# Shaping a minibinder against ribosome-binding factor A

Our target is ribosome-binding factor A from Chloroflexota, a bacterial protein that helps the small ribosomal subunit mature.

Here is the target sequence: MPYRIERVNALLREEIGSVLAGELNDPRISPMASVTRVETSRDLSFARVYVSVLGTDEEKADTMEALKSASGFIHRSIRPHLRMRNVPHLAFHLDEAIEKGAEMVAFIDEVIRRDKEIATQHGDPDPPLDDTQ

The site runs along a helix late in the chain and extends onto neighbouring strands and loops. Facing it is a minibinder of 85 residues, built from three helices.

Here is the starting design: SPHLTRRERIRQRLYRRVYEPLIASNRSVAALVDYRPLREALEDMGEELAEALARQDFFGAYQAVAGNYPRLADSLAGYRRARRQ

A model of the two together, with the target as the first chain:
Amino acid sequence: MPYRIERVNALLREEIGSVLAGELNDPRISPMASVTRVETSRDLSFARVYVSVLGTDEEKADTMEALKSASGFIHRSIRPHLRMRNVPHLAFHLDEAIEKGAEMVAFIDEVIRRDKEIATQHGDPDPPLDDTQ
Amino acid sequence: SPHLTRRERIRQRLYRRVYEPLIASNRSVAALVDYRPLREALEDMGEELAEALARQDFFGAYQAVAGNYPRLADSLAGYRRARRQ
């Protein structure tokens, strides 16, 4: 059933997040690492686990290497809590969506403020931009 | 609180360092924008993010940011076309 996969994704997201937060003591894992999204295959054999790491490229790389090394441990650690006959094997992927969103808003801010500064320097009031819908 | 779980501490840190400033930025920038499609995109993202965090829906918070990114990019492109004539 289609909504069953979404429930599995949510369960995996919660359980993997718990292991990441409480059961991994690898110093390579950033304290700003969090599980953001899980995409499980239809046959439940495999899941893509997306992880946000807010930090430097080195912190991101170190975190992802640690998670790759720990994937078997994480799989074994979540298995008893899921009550599934076939617990998906895990592949970890970096998720930069949060950072990209924040950077887009900051970029928009820069563009808008620069345009208003240009308008003020020419002494003209900033004309309204209409979008007739 | 000294009694927060490790997971709660991580979520609280993400909230303070990322989501809270992002909501504030969306509001601040939206207040400056006269081009309606861009202003509404910023407002909607900020409102969706704030609503998700108010109900402690961290996946919903992620979706508010990730899901609104294309709309922000498209709206900004429209704004820039309108400014350059």
């Amino acid at each position: 059933m289609p909504y069953r996969i979404e429930r599995v994704n949510a369960l995996l997201r919660e359980e993997i997040g718990s292991v990441l937060a409480g059961e991994l003591n690898d110093p390579r894992i950033s304290p700003m690492a969090s599980v953001t999204r899980v995409e499980t295959s239809r046959d439940l054999s495999f899941a893509r686990v997306y992880v946000s790491v807010l930090g430097t490229d080195e912190e991101k790389a170190d975190t992802m290497e640690a998670l790759k090394s720990a994937s078997g441990f994480i799989h074994r650690s979540i298995r008893p809590h899921l009550r599934m006959r076939n617990v998906p094997h895990l592949a970890f992927h970096l998720d930069e969506a949060i950072e990209k969103g924040a950077e887009m808003v900051a970029f928009i801010d820069e563009v808008i403020r620069r345009d208003k500064e240009i308008a003020t320097q020419h002494g003209d009031p900033d004309p309204p931009l209409d979008d007739t819908q | 609180s000294p009694h927060l779980t490790r997971r709660e501490r991580i979520r609280q840190r993400l909230y303070r360092r990322v989501y809270e400033p992002l909501i504030a930025s969306n509001r601040s920038v939206a207040a400056l924008v006269d081009y309606r499609p861009l202003r509404e995109a910023l407002e909607d993202m900020g409102e969706e993010l704030a609503e998700a965090l108010a109900r402690q829906d961290f996946f919903g918070a992620y979706q508010a940011v990730a899901g609104n990114y294309p709309r922000l990019a498209d709206s900004l492109a429209g704004y820039r076309r309108a400014r350059r004539q």

Every structure here comes from a model, and every effect on binding is predicted from those structures rather than measured. Each variant makes one replacement in the working design, the best so far, and takes over only if predicted binding improves.

## The target's strands and nearby loops

We begin with glycine in place of the binder's Leu14, a first-helix residue that rests against target Met32. The predicted effect is positive, and this becomes the working design. Glycine only grazes Met32, but binder Ile10 and Arg11 now meet target Pro31, with Arg11 hydrogen bonding to its backbone. Meanwhile, binder Tyr62 loses a hydrogen bond to target Arg37. Removing the leucine may let the helix settle closer to the Pro31 loop.

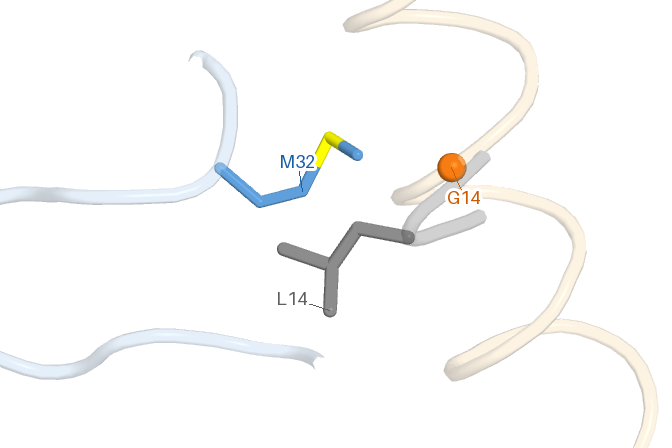
Glycine in place of Leu14 beside target Met32, with the old binder laid onto the new pose, the old side chain in gray, the new residue in orange and the target in blue. Each close-up shows one of several predicted models, with close polar atoms joined by dashes; the text follows the consensus of the predictions, so the two can differ.

In the binder's third helix, we try phenylalanine in place of Tyr62. The tyrosine lies against target Thr36, Asp95, Ala97 and Ile98, and hydrogen bonds to Asp95. Predicted binding is sharply reduced. The binder shifts, the new ring hardly reaches Thr36, and contacts with target Leu54 and Arg113 disappear elsewhere. Only a hydroxyl separates these side chains, so its bond to Asp95 probably holds the ring in position.

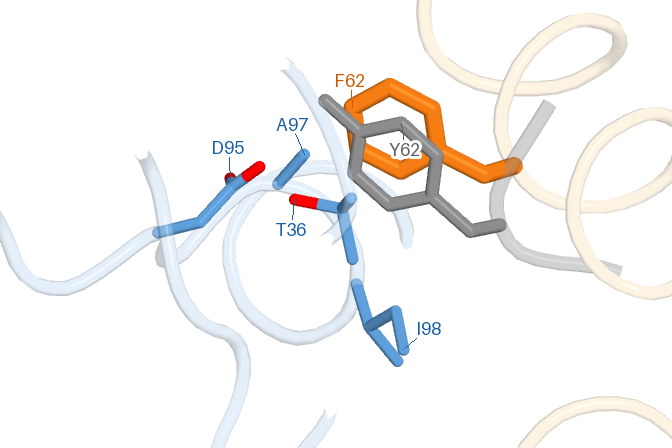
Phenylalanine in place of Tyr62, shown with target Thr36, Asp95, Ala97 and Ile98.

## Along the target's long helix

Now consider glutamate in place of Leu32, at the end of the binder's first helix. The leucine leans on target Arg113, while its backbone hydrogen bonds to Lys116. This replacement is predicted to diminish binding greatly. Glutamate does form a salt bridge with Lys116, but the binder moves and loses contacts with target Pro31 and Leu54. A charge pair seems a poor substitute for nonpolar packing against the stems of these basic side chains.

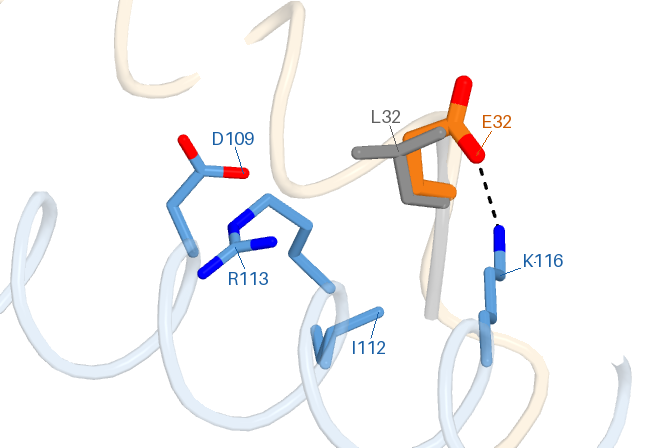
Glutamate in place of Leu32, shown with target Asp109, Ile112, Arg113 and Lys116.

Further back along that binder helix, Val18 touches target Leu54. With phenylalanine in place of Val18, predicted binding is essentially unchanged. The ring keeps Leu54 and reaches Ile98 as well, and binder Tyr15 gains a hydrogen bond to the backbone of target Met32. There appears to be room for a larger side chain, but the added contacts bring no clear benefit, so valine stays.

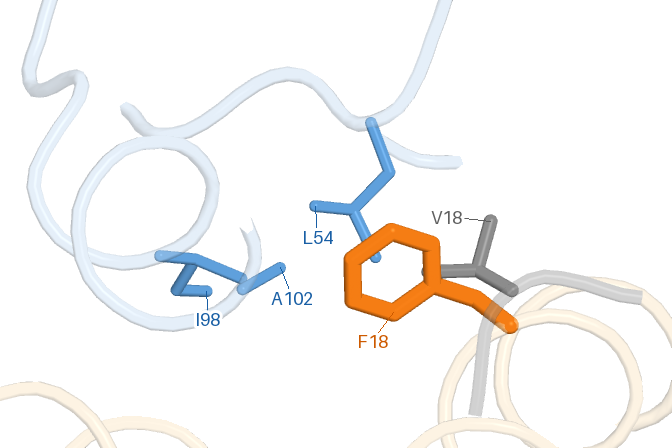
Phenylalanine in place of Val18, shown with target Leu54, Ile98 and Ala102.

What about arginine in place of Leu32, the binder residue that meets target Arg113 and Lys116? The predicted effect is strongly negative, and the model cannot place the binder with confidence. Repulsion from those basic residues is plausible. But glutamate also fares badly, so the likelier common cause is the loss of leucine's compact, nonpolar side chain.

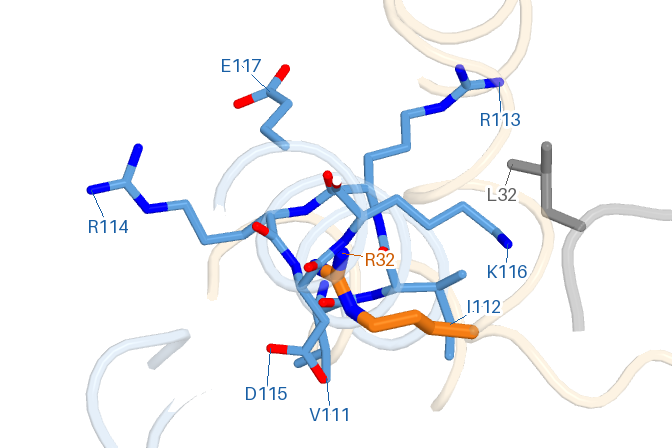
Arginine in place of Leu32, laid onto the earlier design's pose beside the target stretch from Val111 to Glu117.

Next comes aspartate in place of Leu72, which projects from the binder's third helix onto target Met104 and Ile108. Predicted binding is greatly reduced, with no reliable arrangement of the complex. A carboxylate here would probably have to shed water among hydrophobic neighbours that offer nothing to pair with its charge.

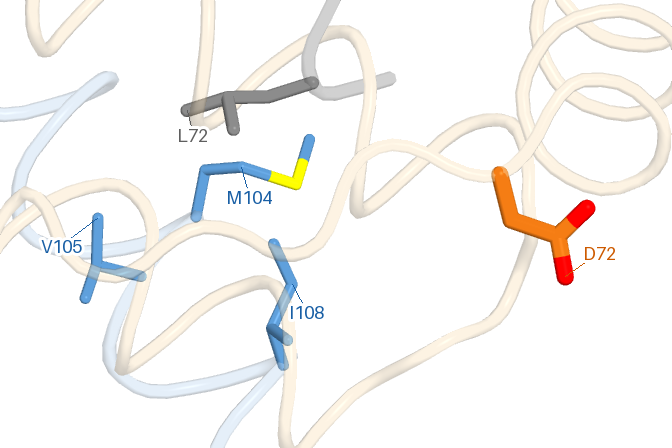
Aspartate in place of Leu72, laid onto the earlier design's pose with target Met104, Val105 and Ile108.

## The binder's first helix

Binder Tyr15 currently lies against target Met32 and Leu54. We put glutamine in place of Tyr15, and predicted binding stays about the same. Glutamine holds on to Leu54 and lets go of Met32, which suggests that the ring contributes little in this pose. The working design keeps its tyrosine.

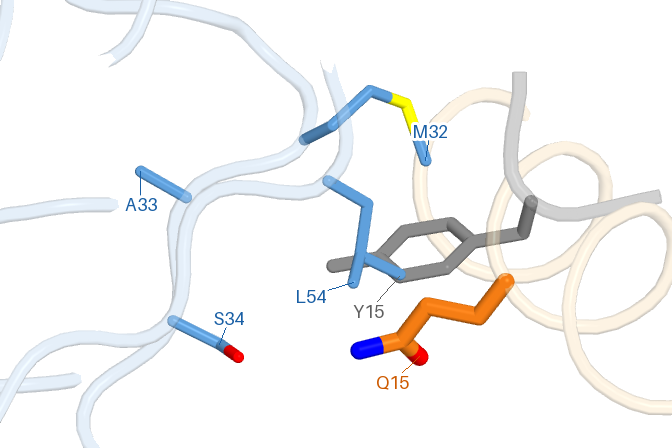
Glutamine in place of Tyr15, shown with target Met32, Ala33, Ser34 and Leu54.

The next variant has alanine in place of Pro21, a binder residue with no consistent target contact. It is predicted to boost binding, and we carry it forward alongside Gly14. Alanine makes no consistent contact either, but Tyr15 now rests on target Ser34 and hydrogen bonds to the backbones of Met32 and Ser52. Binder Ile10 and Arg11 give up their hold on target Pro31. Proline tends to bend a helix, so removing it may let this one reposition and seat Tyr15 against the strands.

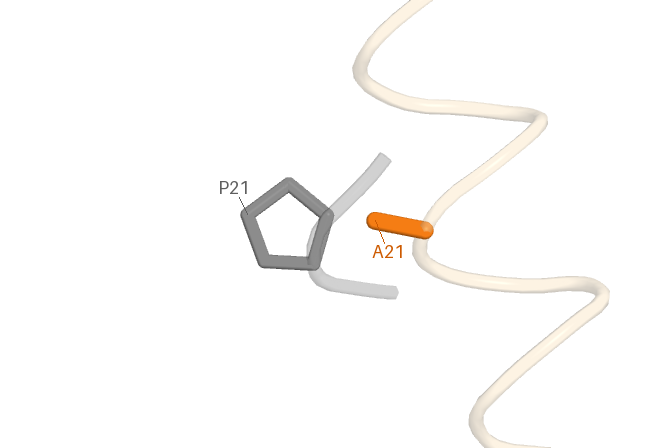
Alanine in place of Pro21, with no target residue close enough to be drawn.

## Around target Ile108 and Leu54

Binder Val29 sits against Ile108 and Asp109 on the target's helix. Tryptophan in place of Val29 is predicted to diminish binding substantially. The indole touches Asp109 and Ile112 but misses Ile108. Binder Leu42 also loses target Val105, and binder Tyr79 loses target Ile112. The large ring probably cannot fit the space valine fills, and disturbs the packing around it.

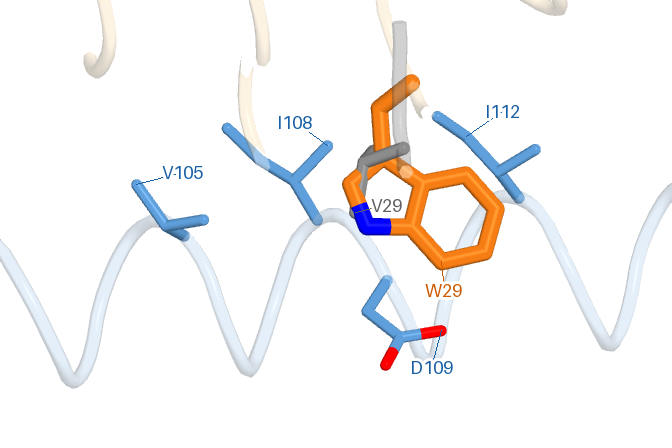
Tryptophan in place of Val29, shown with target Val105, Ile108, Asp109 and Ile112.

On the binder's third helix, we try valine in place of Leu76, which contacts target Phe107 and Ile108. The predicted effect is about neutral. Valine reaches both residues, while target Val105 trades its contact with binder Leu42 for one with Val29. A shorter hydrophobic side chain seems sufficient, though it gives no reason to abandon leucine.

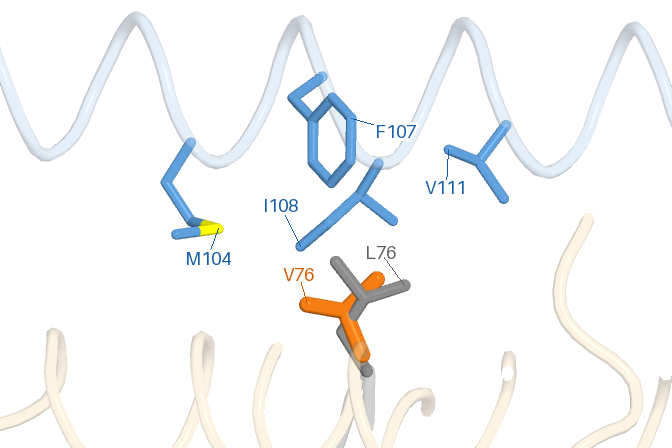
Valine in place of Leu76, shown with target Met104, Phe107, Ile108 and Val111.

Now take methionine in place of Tyr15. In the present working design, this binder tyrosine touches target Ser34, Ser52, Leu54 and Ile98, and hydrogen bonds to Ser52 and the backbone of Met32. Predicted binding is reduced. Of those partners, methionine keeps only Leu54, and it has no hydroxyl to supply the bonds. Why does glutamine cost so little, then? That comparison precedes Ala21, so the tyrosine probably has more to lose now, although the two replacements also differ chemically.

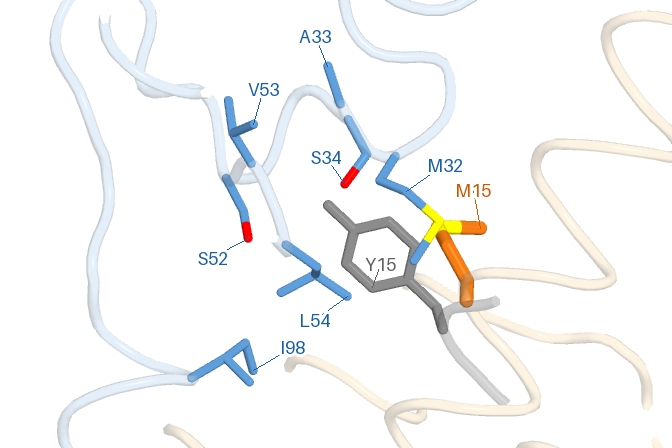
Methionine in place of Tyr15, shown with target Met32, Ala33, Ser34, Ser52, Val53, Leu54 and Ile98.

The binder's middle helix meets target Ile108 through Leu38. With arginine in place of Leu38, the predicted effect is severely negative, and no dependable pose emerges. Arginine brings a long, charged side chain to a hydrophobic spot, and likely disrupts packing against the target or between the binder's own helices.

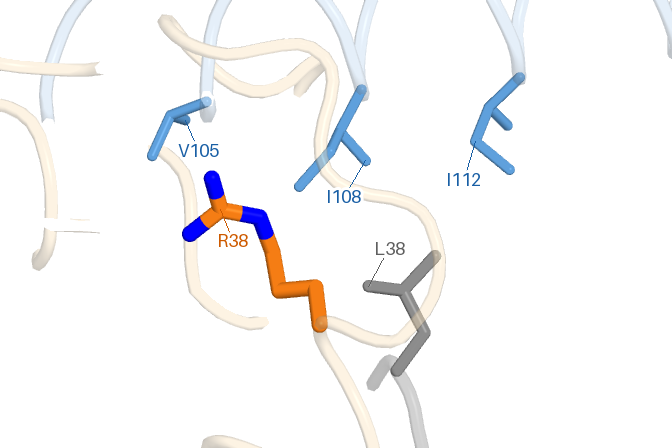
Arginine in place of Leu38, laid onto the earlier design's pose with target Val105, Ile108 and Ile112.

## The rim and the middle of the interface

Near the binder's C-terminus, Arg83 forms a salt bridge with target Asp115. Lysine in place of Arg83 leaves predicted binding much as it is. The lysine only brushes Asp115 and Leu129, and the bridge is gone. A bridge at the rim, presumably exposed to water, may be worth little. We stay with arginine.

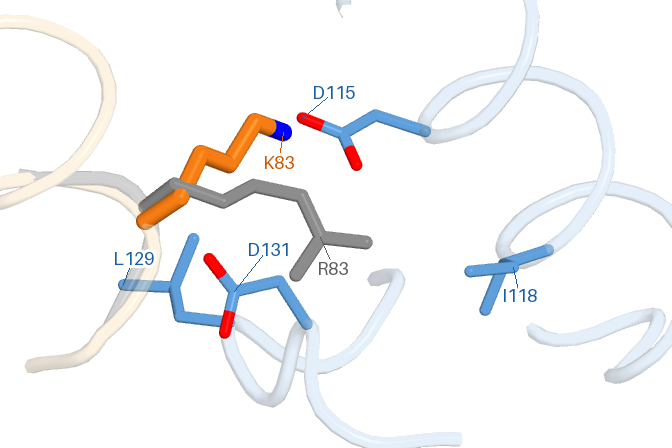
Lysine in place of Arg83, shown with target Asp115, Ile118, Leu129 and Asp131.

At the other end of that binder helix, Phe59 rests on target Arg13. When we put glycine in place of Phe59, predicted binding is effectively unchanged. Glycine has no lasting contact with the target, so the ring appears dispensable. With nothing gained, the working design stands.

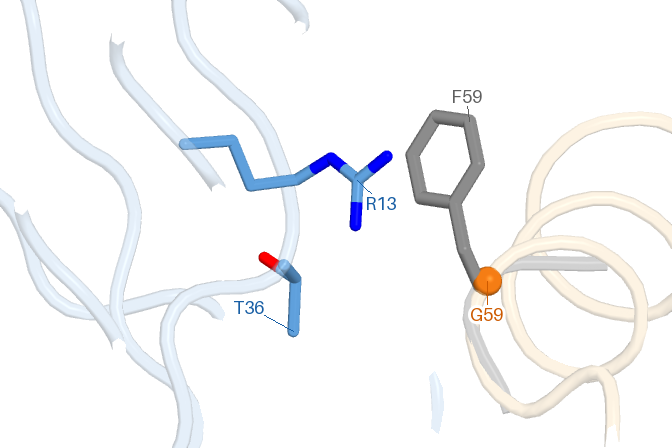
Glycine in place of Phe59, shown with target Arg13 and Thr36.

We also try glycine in place of Leu38, the middle-helix residue that contacts target Ile108. This is predicted to diminish binding drastically, and the binder's placement becomes uncertain. Glycine would leave a gap and could loosen the helix. Together with the arginine result, this suggests that the position needs hydrophobic bulk.

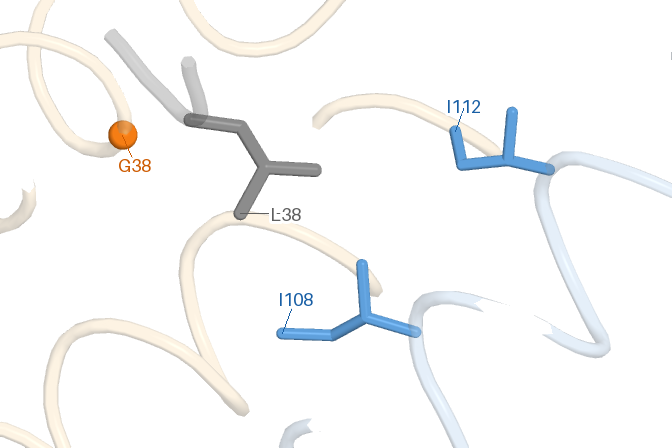
Glycine in place of Leu38, laid onto the earlier design's pose with target Ile108 and Ile112.

Asn26, in the binder's first helix, just skims target Val105. For phenylalanine in place of Asn26, the predicted effect is negligible. The ring settles on Val105, as do binder Ser25 and Val29, but binder Leu22 and Leu42 lose touch with it. Contacts seem to be exchanged with no net benefit, and asparagine remains.

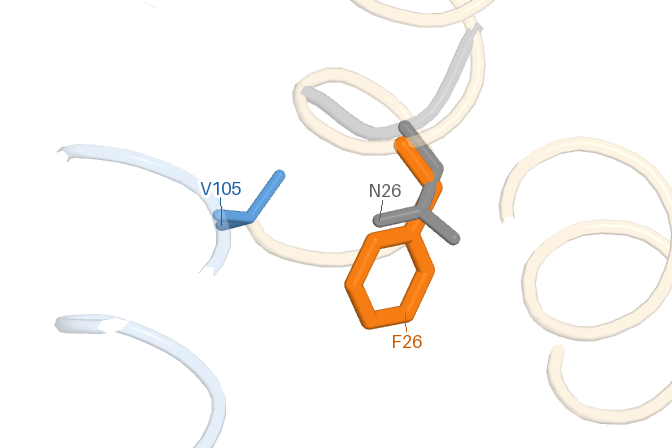
Phenylalanine in place of Asn26, shown with target Val105.

Back at the binder ring that lies on target Arg13, we try valine in place of Phe59. Predicted binding shows no real change. Valine still touches Arg13, and elsewhere binder Arg36 gains a salt bridge with target Asp131. Since phenylalanine, valine and glycine fare alike, this position probably contributes little, and we leave it alone.

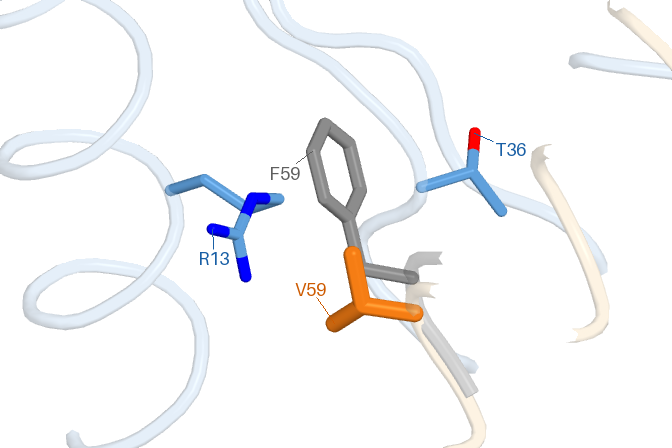
Valine in place of Phe59, shown with target Arg13 and Thr36.

Then there is glutamine in place of Asn26, the binder residue at the fringe of target Val105. Predicted binding is roughly unchanged, so the replacement is not kept. Glutamine's contact is just as faint, and a new salt bridge between binder Asp34 and target Lys116 brings no evident gain. Position 26 seems to accept polar and aromatic side chains alike.

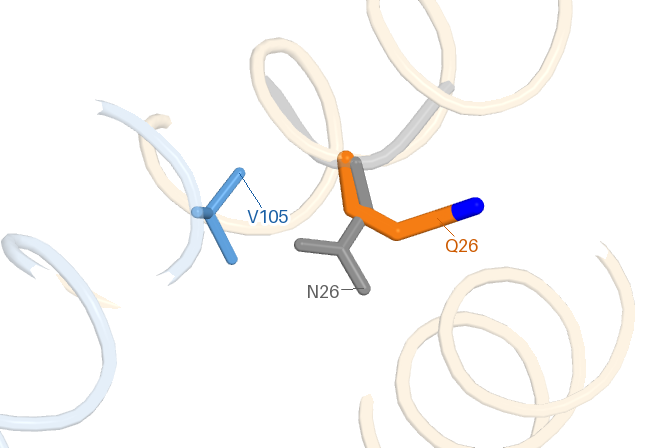
Glutamine in place of Asn26, shown with target Val105.

## The whole interface

The best design carries glycine in place of Leu14 and alanine in place of Pro21. Its predicted binding is greatly improved over the start, and its interface is modelled with confidence.

Here is its sequence: SPHLTRRERIRQRGYRRVYEALIASNRSVAALVDYRPLREALEDMGEELAEALARQDFFGAYQAVAGNYPRLADSLAGYRRARRQ

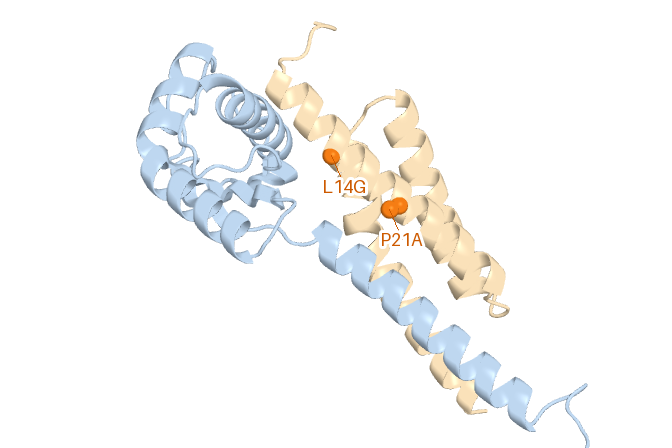
The whole final complex, with the target in pale blue, the binder in pale orange and the positions that differ from the start as orange spheres.

So what does this target want? The predictions favor a hydrophobic surface along its helix, centred on Ile108. The binder supplies that with a small side chain at Val29, leucines at 38 and 72, and leucine or valine at 76. Binder Leu22, Leu42, Tyr69 and Tyr79 also line this helix, though no variant tests them. Beside the target's Arg113 and Lys116, leucine at binder position 32 is preferred to either charge.

Toward the strands, the predictions favor tyrosines with their hydroxyls engaged: binder Tyr62 with target Asp95, and, once Ala21 is present, binder Tyr15 with target Ser52 and the Met32 backbone. Glycine at 14 and alanine at 21 appear to help indirectly, by changing how the first helix sits. Binder positions 18, 26, 59 and 83 tolerate the replacements tried, without a predicted gain.

The changes to avoid, according to the predictions, are charges at binder positions 32, 38 and 72, a gap at 38, a bulky ring at 29, and the loss of either tyrosine's hydrogen bonds.